The target was a CBS domain-containing protein from Halovenus, possibly a single domain of it.

Target sequence: MTIKEMARTDVVTADPETTTRKISALLEEKNVGSVIVTEDETPVGIVTDRDLALDVIGEGKNSATIAAADVMTEDLFTVETDESIYDVLEGMRERGVRRVPVVEDGDLAGIVTLDDFIVLLTSELENVSGVVQAGISDY

Starting minibinder: SESEKEFEKFLEIIYEAEENIGDPEGKEKYREEFKNALRQILEAYYKGNKEALKKYLEMVEEDLEKYGHSPSAYMLYLIIEIMLQDQ

Here is the predicted structure of the unmutated complex.
């Protein structure tokens, strides 16, 4: 099984100029914990709900004027669609991340999360997926 | 603790199931045990019970060293380690 087969392709994205107020609304609307920031189709950063809480709200900044580019994590851990699931999971551990943009020739092709690996581990246990899905955002 | 004893039993079942590779009934036989163990791990993760996750990680690590390679046990080890980093 490859990451391409596992990855979700309906990725929530935003431009670097998108305000953090709009990012916050997008997180809520799409029920996700993070947004992938892209320039054209190239992933250039990630903004999480934690980033907004700590770097915007916690520092008293104006979310109407602070953009995704101002708070996003730029040192992305990304993976190619043909990487093995174990290599990706090891990379997630090494980088301390639970969300990974998936790329194909540098363009955003999808996203995988720790919850996706939990579902994979339980795929042969099928009935546990109901509990896992209840705790998983759309990603 | 009782949850630790249940997790230890789950690890034994993982190794027994993989020893019976190619046995479809072997996987079905352990379905409820896997479900219960993963539910416990998920409860510890979402409730922020770092101590439970750390103990589960130590137990998986010990079994991997003692009994050798198990793809499912290794994936579980990596998942729990990531869960701890997210705490």
């Amino acid at each position: 099984m490859t990451i391409k087969e596992m990855a979700r392709t309906d990725v929530v994205t935003a431009d670097p100029e998108t305000t953090t107020r709009k990012i916050s609304a997008l997180l809520e609307e799409k029920n996700v914990g993070s947004v992938i920031v892209t320039e054209d189709e190239t992933p250039v950063g990630i903004v999480t709900d934690r980033d907004l809480a700590l770097d915007v709200i916690g520092e008293g900044k104006n979310s109407a004027t602070i953009a995704a580019a101002d708070v996003m994590t730029e040192d992305l851990f990304t993976v190619e669609t043909d990487e093995s699931i174990y290599d990706v999971l090891e990379g997630m551990r090494e980088r301390g991340v639970r969300r990974v943009p998936v790329v194909e020739d540098g363009d955003l092709a999808g996203i995988v999360t720790l919850d996706d690996f939990i579902v994979l581990l339980t795929s042969e246990l099928e009935n546990v997926s109901g509990v896992v899905q209840a705790g998983i955002s759309d990603y | 603790s009782e949850s630790e004893k249940e997790f230890e039993k789950f690890l034994e079942i993982i190794y027994e199931a993989e020893e019976n590779i190619g046995d479809p009934e072997g996987k079905e036989k352990y379905r409820e045990e896997f479900k219960n163990a993963l539910r416990q791990i998920l409860e510890a993760y979402y409730k922020g019970n770092k101590e439970a996750l750390k103990k589960y990680l130590e137990m998986v690590e010990e079994d991997l060293e003692k009994y050798g390679h198990s793809p499912s046990a290794y994936m579980l080890y990596l998942i729990i380690e990531i869960m701890l980093q997210d705490q």

All structures and outcomes here were computed, not measured.

The first candidate, with binder substitutions P71→T, Y74→F, L78→I and E81→R, probably impaired binding severely. No reliable pose emerged. Y74 had hydrogen-bonded to target E90 through a hydroxyl that phenylalanine lacks, and arginine reversed the charge that had paired E81 with target R93. Either change may have contributed, and the starting design was kept.

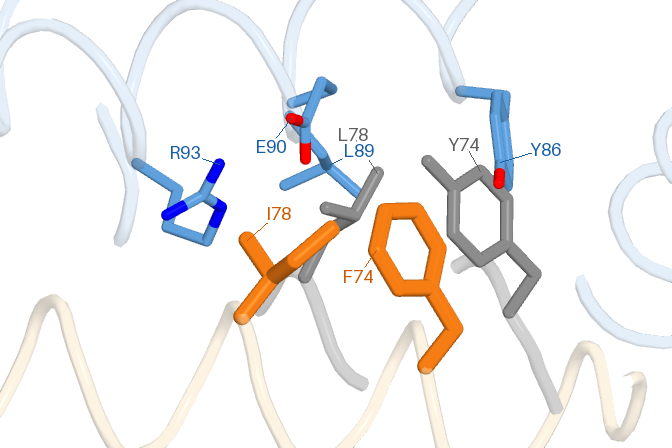
L78→I and Y74→F near target Y86, L89, E90 and R93, with old side chains gray, new ones orange and target residues blue. These views use one predicted model apiece and draw its polar contacts as dashes; the discussion ignores those that don't recur across predictions.

Next came K35→G, Y46→F and I79→K, which tended to worsen predicted binding greatly. The binder could not be placed with confidence. I79 had nestled among target L89, L114, F117, I118 and L121, a hydrophobic patch where a charge would likely be costly. Y46 also gave up the hydroxyl that had bonded to target D115.

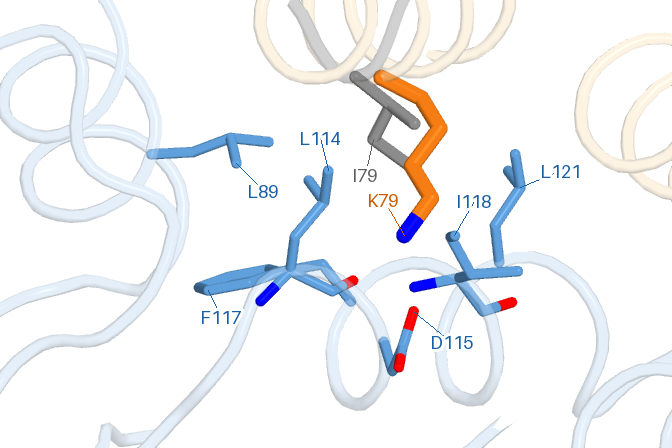
I79→K, laid onto the earlier design's pose, with target L89, L114, F117, I118 and L121.

The F34→M, L42→W, P71→F and L78→W variant was predicted to bind about as well as the best design so far. It docked differently. F71 reached target L89, L120 and L121, and W78 lay against target M92, G96, V97, R98 and L114. M34 added target L121, while W42 lost target I118. The larger side chains seemed to trade one fit for another, and none was carried forward.

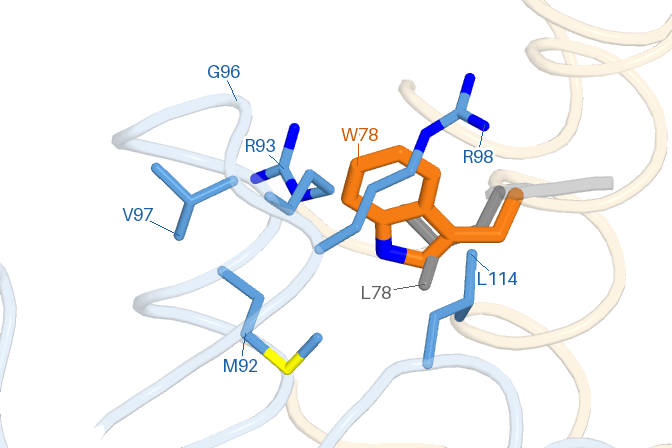
L78→W, with the old binder laid onto the new pose, beside target M92, G96, V97, R98 and L114.

K27→R, K35→W, L38→P and M75→S probably weakened binding sharply. On the binder's fourth helix, M75 had covered target Y86, L120 and L121, but the small, polar serine kept only Y86. Proline may also have distorted the second helix. The pose shifted, and binder F34 and L76 lost their hydrophobic partners.

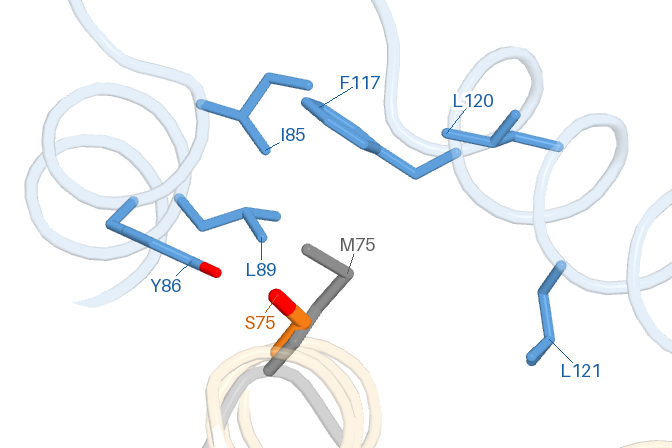
M75→S beside target Y86, L89, L120 and L121.

F34→H, Y45→K and M75→L tended to make predicted binding much worse. There was no dependable pose to inspect. Histidine put a polar ring where F34 had rested on target L125, and branched leucine may have fitted less well than flexible methionine, but their effects could not be separated.

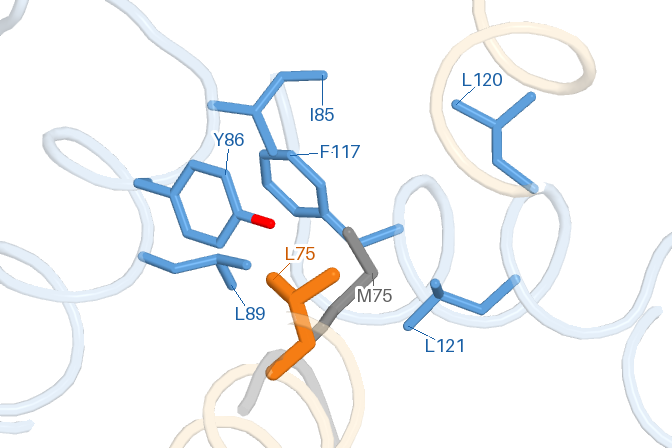
M75→L beside target Y86, F117, L120 and L121.

The candidate with L42→K, Y46→R and I82→L was a weaker predicted binder than the best design so far. K42 still touched target I118, but R46 did not replace the tyrosine's bond to target D115, despite its complementary charge. In a shifted pose, L82 kept target M92 and L114 and gained G96, but lost L89 and R93.

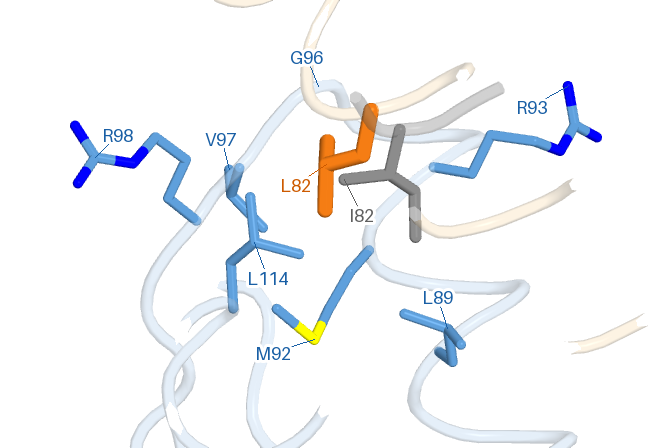
I82→L among target L89, M92, R93, G96 and L114.

K35→W, Y46→L, I82→L and Q85→F probably impaired binding. The pose moved, and although W35 found target T122 and F85 found target G96, the hydrogen bonds from Y46 to target D115 and from Q85 to the backbone of target R93 disappeared. L82 again missed target L89, suggesting that isoleucine's shape suited this site better.

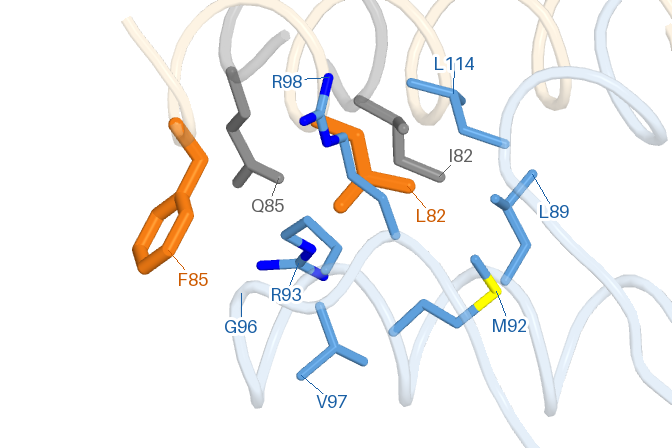
I82→L and Q85→F near target L89, M92, R93, G96 and L114.

Another candidate combined R31→K, L76→A, I79→L and E81→Q, which tended to leave predicted binding about where it was. K31 preserved the salt bridge to target E126, and Q81 hydrogen-bonded to target R93 in place of a salt bridge. A76 lost target L121, which became the only partner of L79. New contacts from binder K27, Y30 and F34 to target E126, V132 and V128, respectively, may have compensated. The starting design stayed.

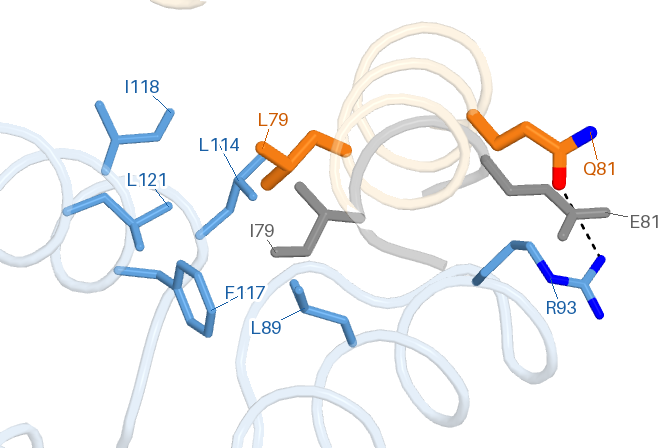
I79→L and E81→Q with target L89, R93, L114, I118 and L121.

The Y30→L, L76→Q, L78→M and I82→E variant was predicted to bind far more weakly than the best design so far. It yielded no trustworthy pose. Glutamate brought a charge to where I82 had met target L89, M92 and L114, and glutamine made the contact with target L121 polar. Both plausibly undermined the hydrophobic interface.

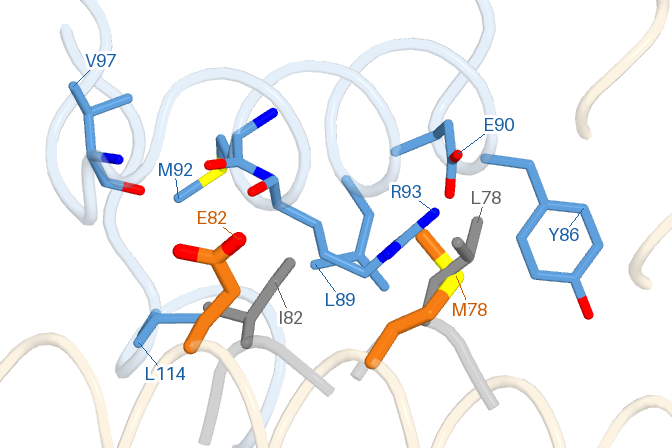
I82→E and L78→M near target L89, E90, M92, R93 and L114.

R31→E, S72→A, E81→D and I82→K probably did great harm to binding. The model found no convincing placement. In the earlier pose, E31 would have faced the like-charged target E126, while K82 would have sat among hydrophobic residues and beside the positive target R93.

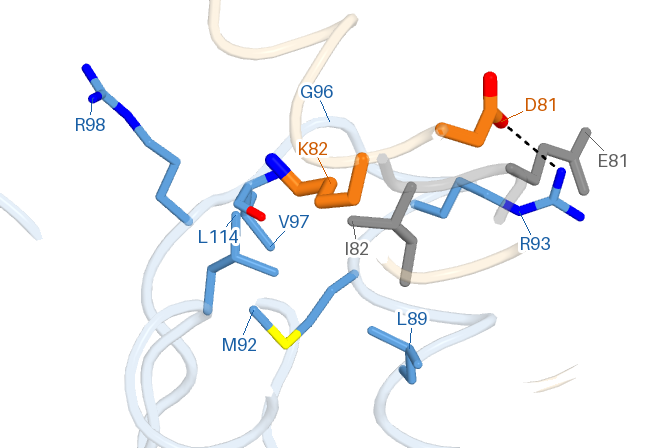
I82→K and E81→D near target L89, M92, R93 and L114.

K35→R, L38→Y, P71→E and I82→T tended to reduce predicted binding drastically. The pose was unresolved. Threonine kept isoleucine's branching but offered less nonpolar surface to target L89, M92 and L114. Tyrosine may also have been too bulky where L38 had met target T122.

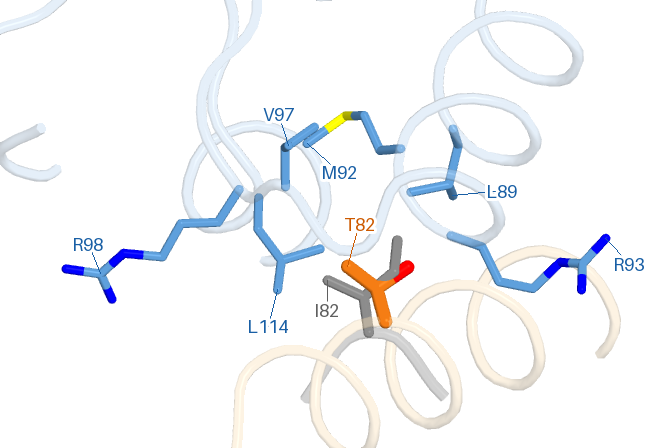
I82→T among target L89, M92, R93 and L114.

With M75→V, I82→K and Q85→D, the binder was expected to be much weaker than the best design so far. Its position on the target was uncertain. Valine lacked the reach of M75, and aspartate could not donate a hydrogen bond to the backbone of target R93 as glutamine could. Lysine again placed a charge at the largely hydrophobic site around binder position 82.

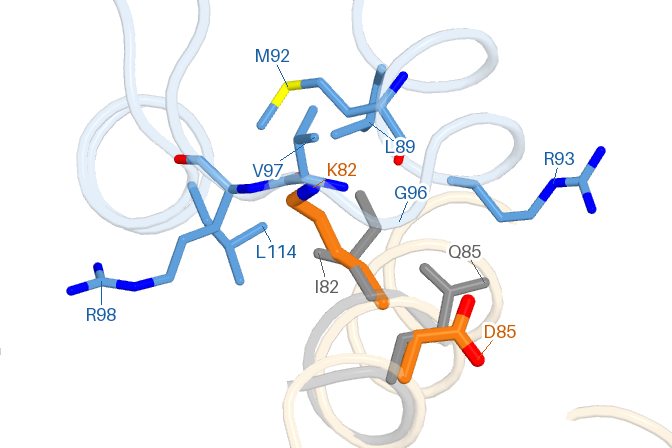
I82→K and Q85→D, laid onto the earlier design's pose, near target L89, M92, R93 and L114.

K27→A, S72→N and I79→L probably weakened binding. A27 and N72 only grazed the target. L79 retained target L89 and L114 but lost F117, I118 and L121. As the pose shifted, binder M75 and L76 also lost target L120 and L121, respectively, and new contacts from binder Y30 and Y45 apparently did not make up for this.

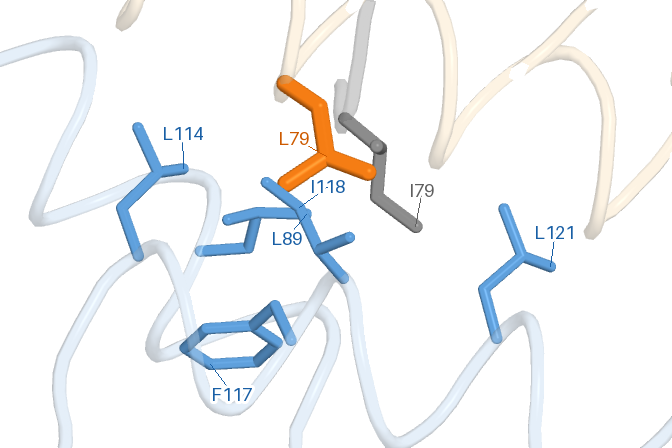
I79→L with target L89, L114, F117, I118 and L121.

The next substitutions were Y30→I, R39→W and Y74→R, which tended to worsen predicted binding. Positions 30 and 39 had no lasting target contact before or after. Arginine might have paired with target E90, but in the shifted pose it merely brushed target Y86, leaving the tyrosine's hydrogen bond and packing unreplaced.

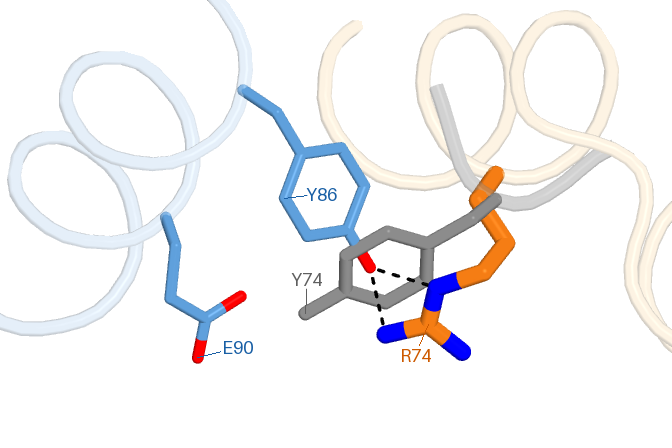
Y74→R beside target Y86 and E90.

The K29→I, K35→N, I79→L and Q85→I variant was a stronger predicted binder than the best design so far, and replaced it. The pose shifted. In the binder's terminal loop, I85 gave up glutamine's bond to target R93 but packed against target G96 and V97, and the backbones of both I85 and M83 bonded to target R98. N35 reached target L125, L79 kept only target L121, and I29 stayed off the interface. Since I79→L had also appeared in candidates that did not improve, the new loop contacts were a likelier explanation, though no substitution was tested alone.

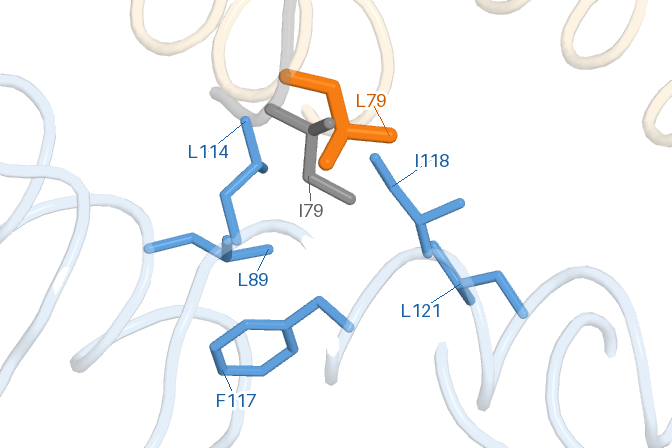
I79→L with target L89, L114, F117, I118 and L121.

Made on this new design, I21→S, K27→L and F34→I probably impaired binding badly. K27 had by now formed a salt bridge with target E126, which leucine could not sustain. Position 34 moved from target V128 to L125, and S21 made no lasting contact. Binder Y45, M75 and Y77 also lost packing as the pose changed, so the cost may have spread beyond the substituted sites.

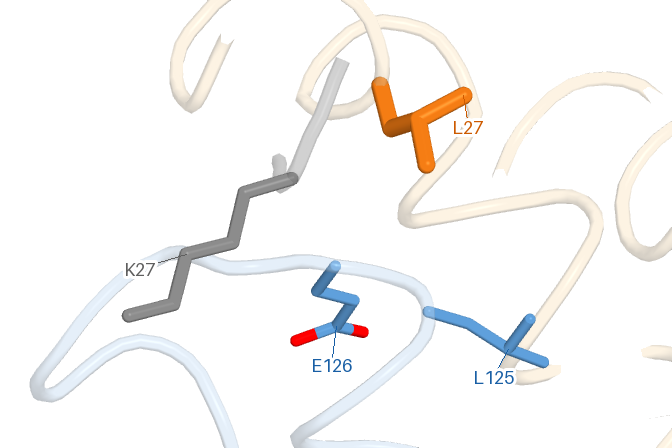
K27→L, with the old binder laid onto the new pose, near target L125 and E126.

Then came L57→A, P71→K and L78→D, which tended to improve predicted binding. D78 kept leucine's contacts with target L89, E90 and R93, and added a salt bridge to R93 and a hydrogen bond to the backbone of E90. The neighbouring arginine plausibly made a negative charge welcome here. K71 lay against target Y86 and G135, replacing proline's backbone bond to Y86 and contact with I136, while A57 remained away from the target. Binder Y45 gained a hydrogen bond to target R98, though Y46 and Y74 lost theirs to target D115 and E90. All three substitutions were carried forward.

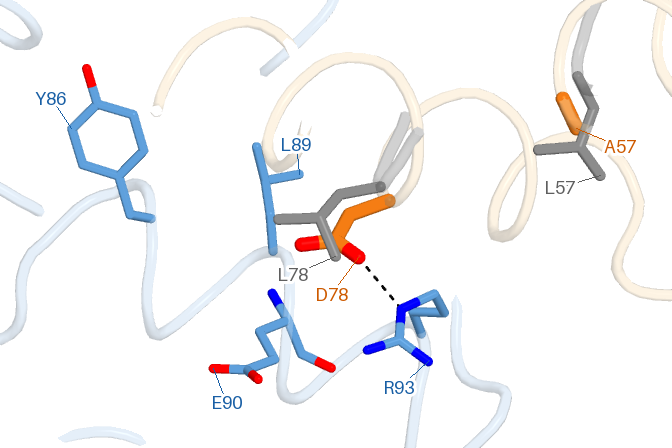
L78→D and L57→A, with target Y86, L89, E90 and R93.

The candidate with R31→T, L38→N, L42→P and D78→G was a far weaker predicted binder than the best design so far. No credible pose remained. It lacked the side chains that had formed salt bridges to target E126 and R93, and the leucines that had covered target I118, L121 and T122. Proline and glycine may also have destabilized the binder's helices.

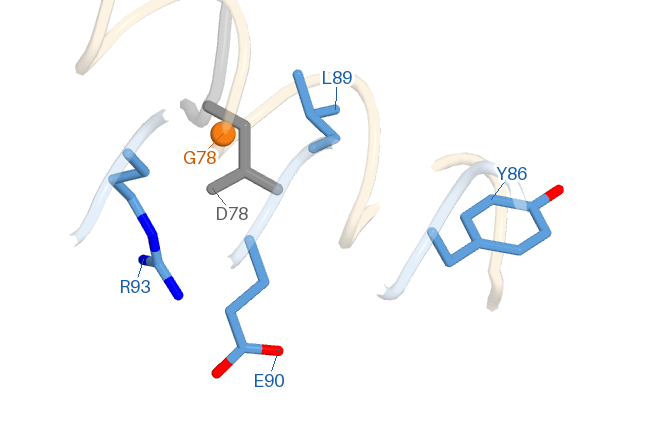
D78→G beside target Y86, L89, E90 and R93.

The best design overall carried K29→I, K35→N, L57→A, P71→K, L78→D, I79→L and Q85→I. It had a confidently modelled interface and was predicted to bind far better than the starting design.

Final sequence: SESEKEFEKFLEIIYEAEENIGDPEGKEIYREEFNNALRQILEAYYKGNKEALKKYAEMVEEDLEKYGHSKSAYMLYDLIEIMLIDQ

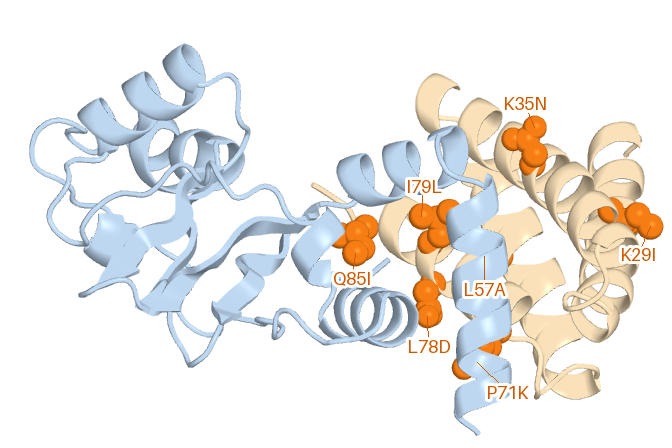
The whole final complex, with the target pale blue, the binder pale orange and side chains that differ from the start as orange spheres.

The predictions favored a binder that covered the target's hydrophobic helical surface and made polar contacts around it, although grouped substitutions left each position's role an inference. On the binder's fourth helix, they favored M75 against target Y86 and L89, I82 against target L89, M92 and L114, and M83 against target L114 and I118. On the second helix, F34, L38 and L42 supplied nonpolar contacts with target V128, L121, T122 and I118.

Around that surface, the predictions favored a positive residue at binder position 31 for target E126 and aspartate at 78 for target R93. They also favored isoleucine at 85 against target G96 and V97, with the nearby binder backbone and Y45 hydrogen-bonding to target R98. The original hydrogen bonds from binder Y46 and Y74 appeared dispensable once these other contacts formed.

Changes to avoid, on this evidence, were a charge at binder position 79, charged or polar residues at 82, and proline or glycine within the contacting helices. Every candidate that replaced binder L38, M75 or I82, even with a similar side chain, was predicted to bind more weakly.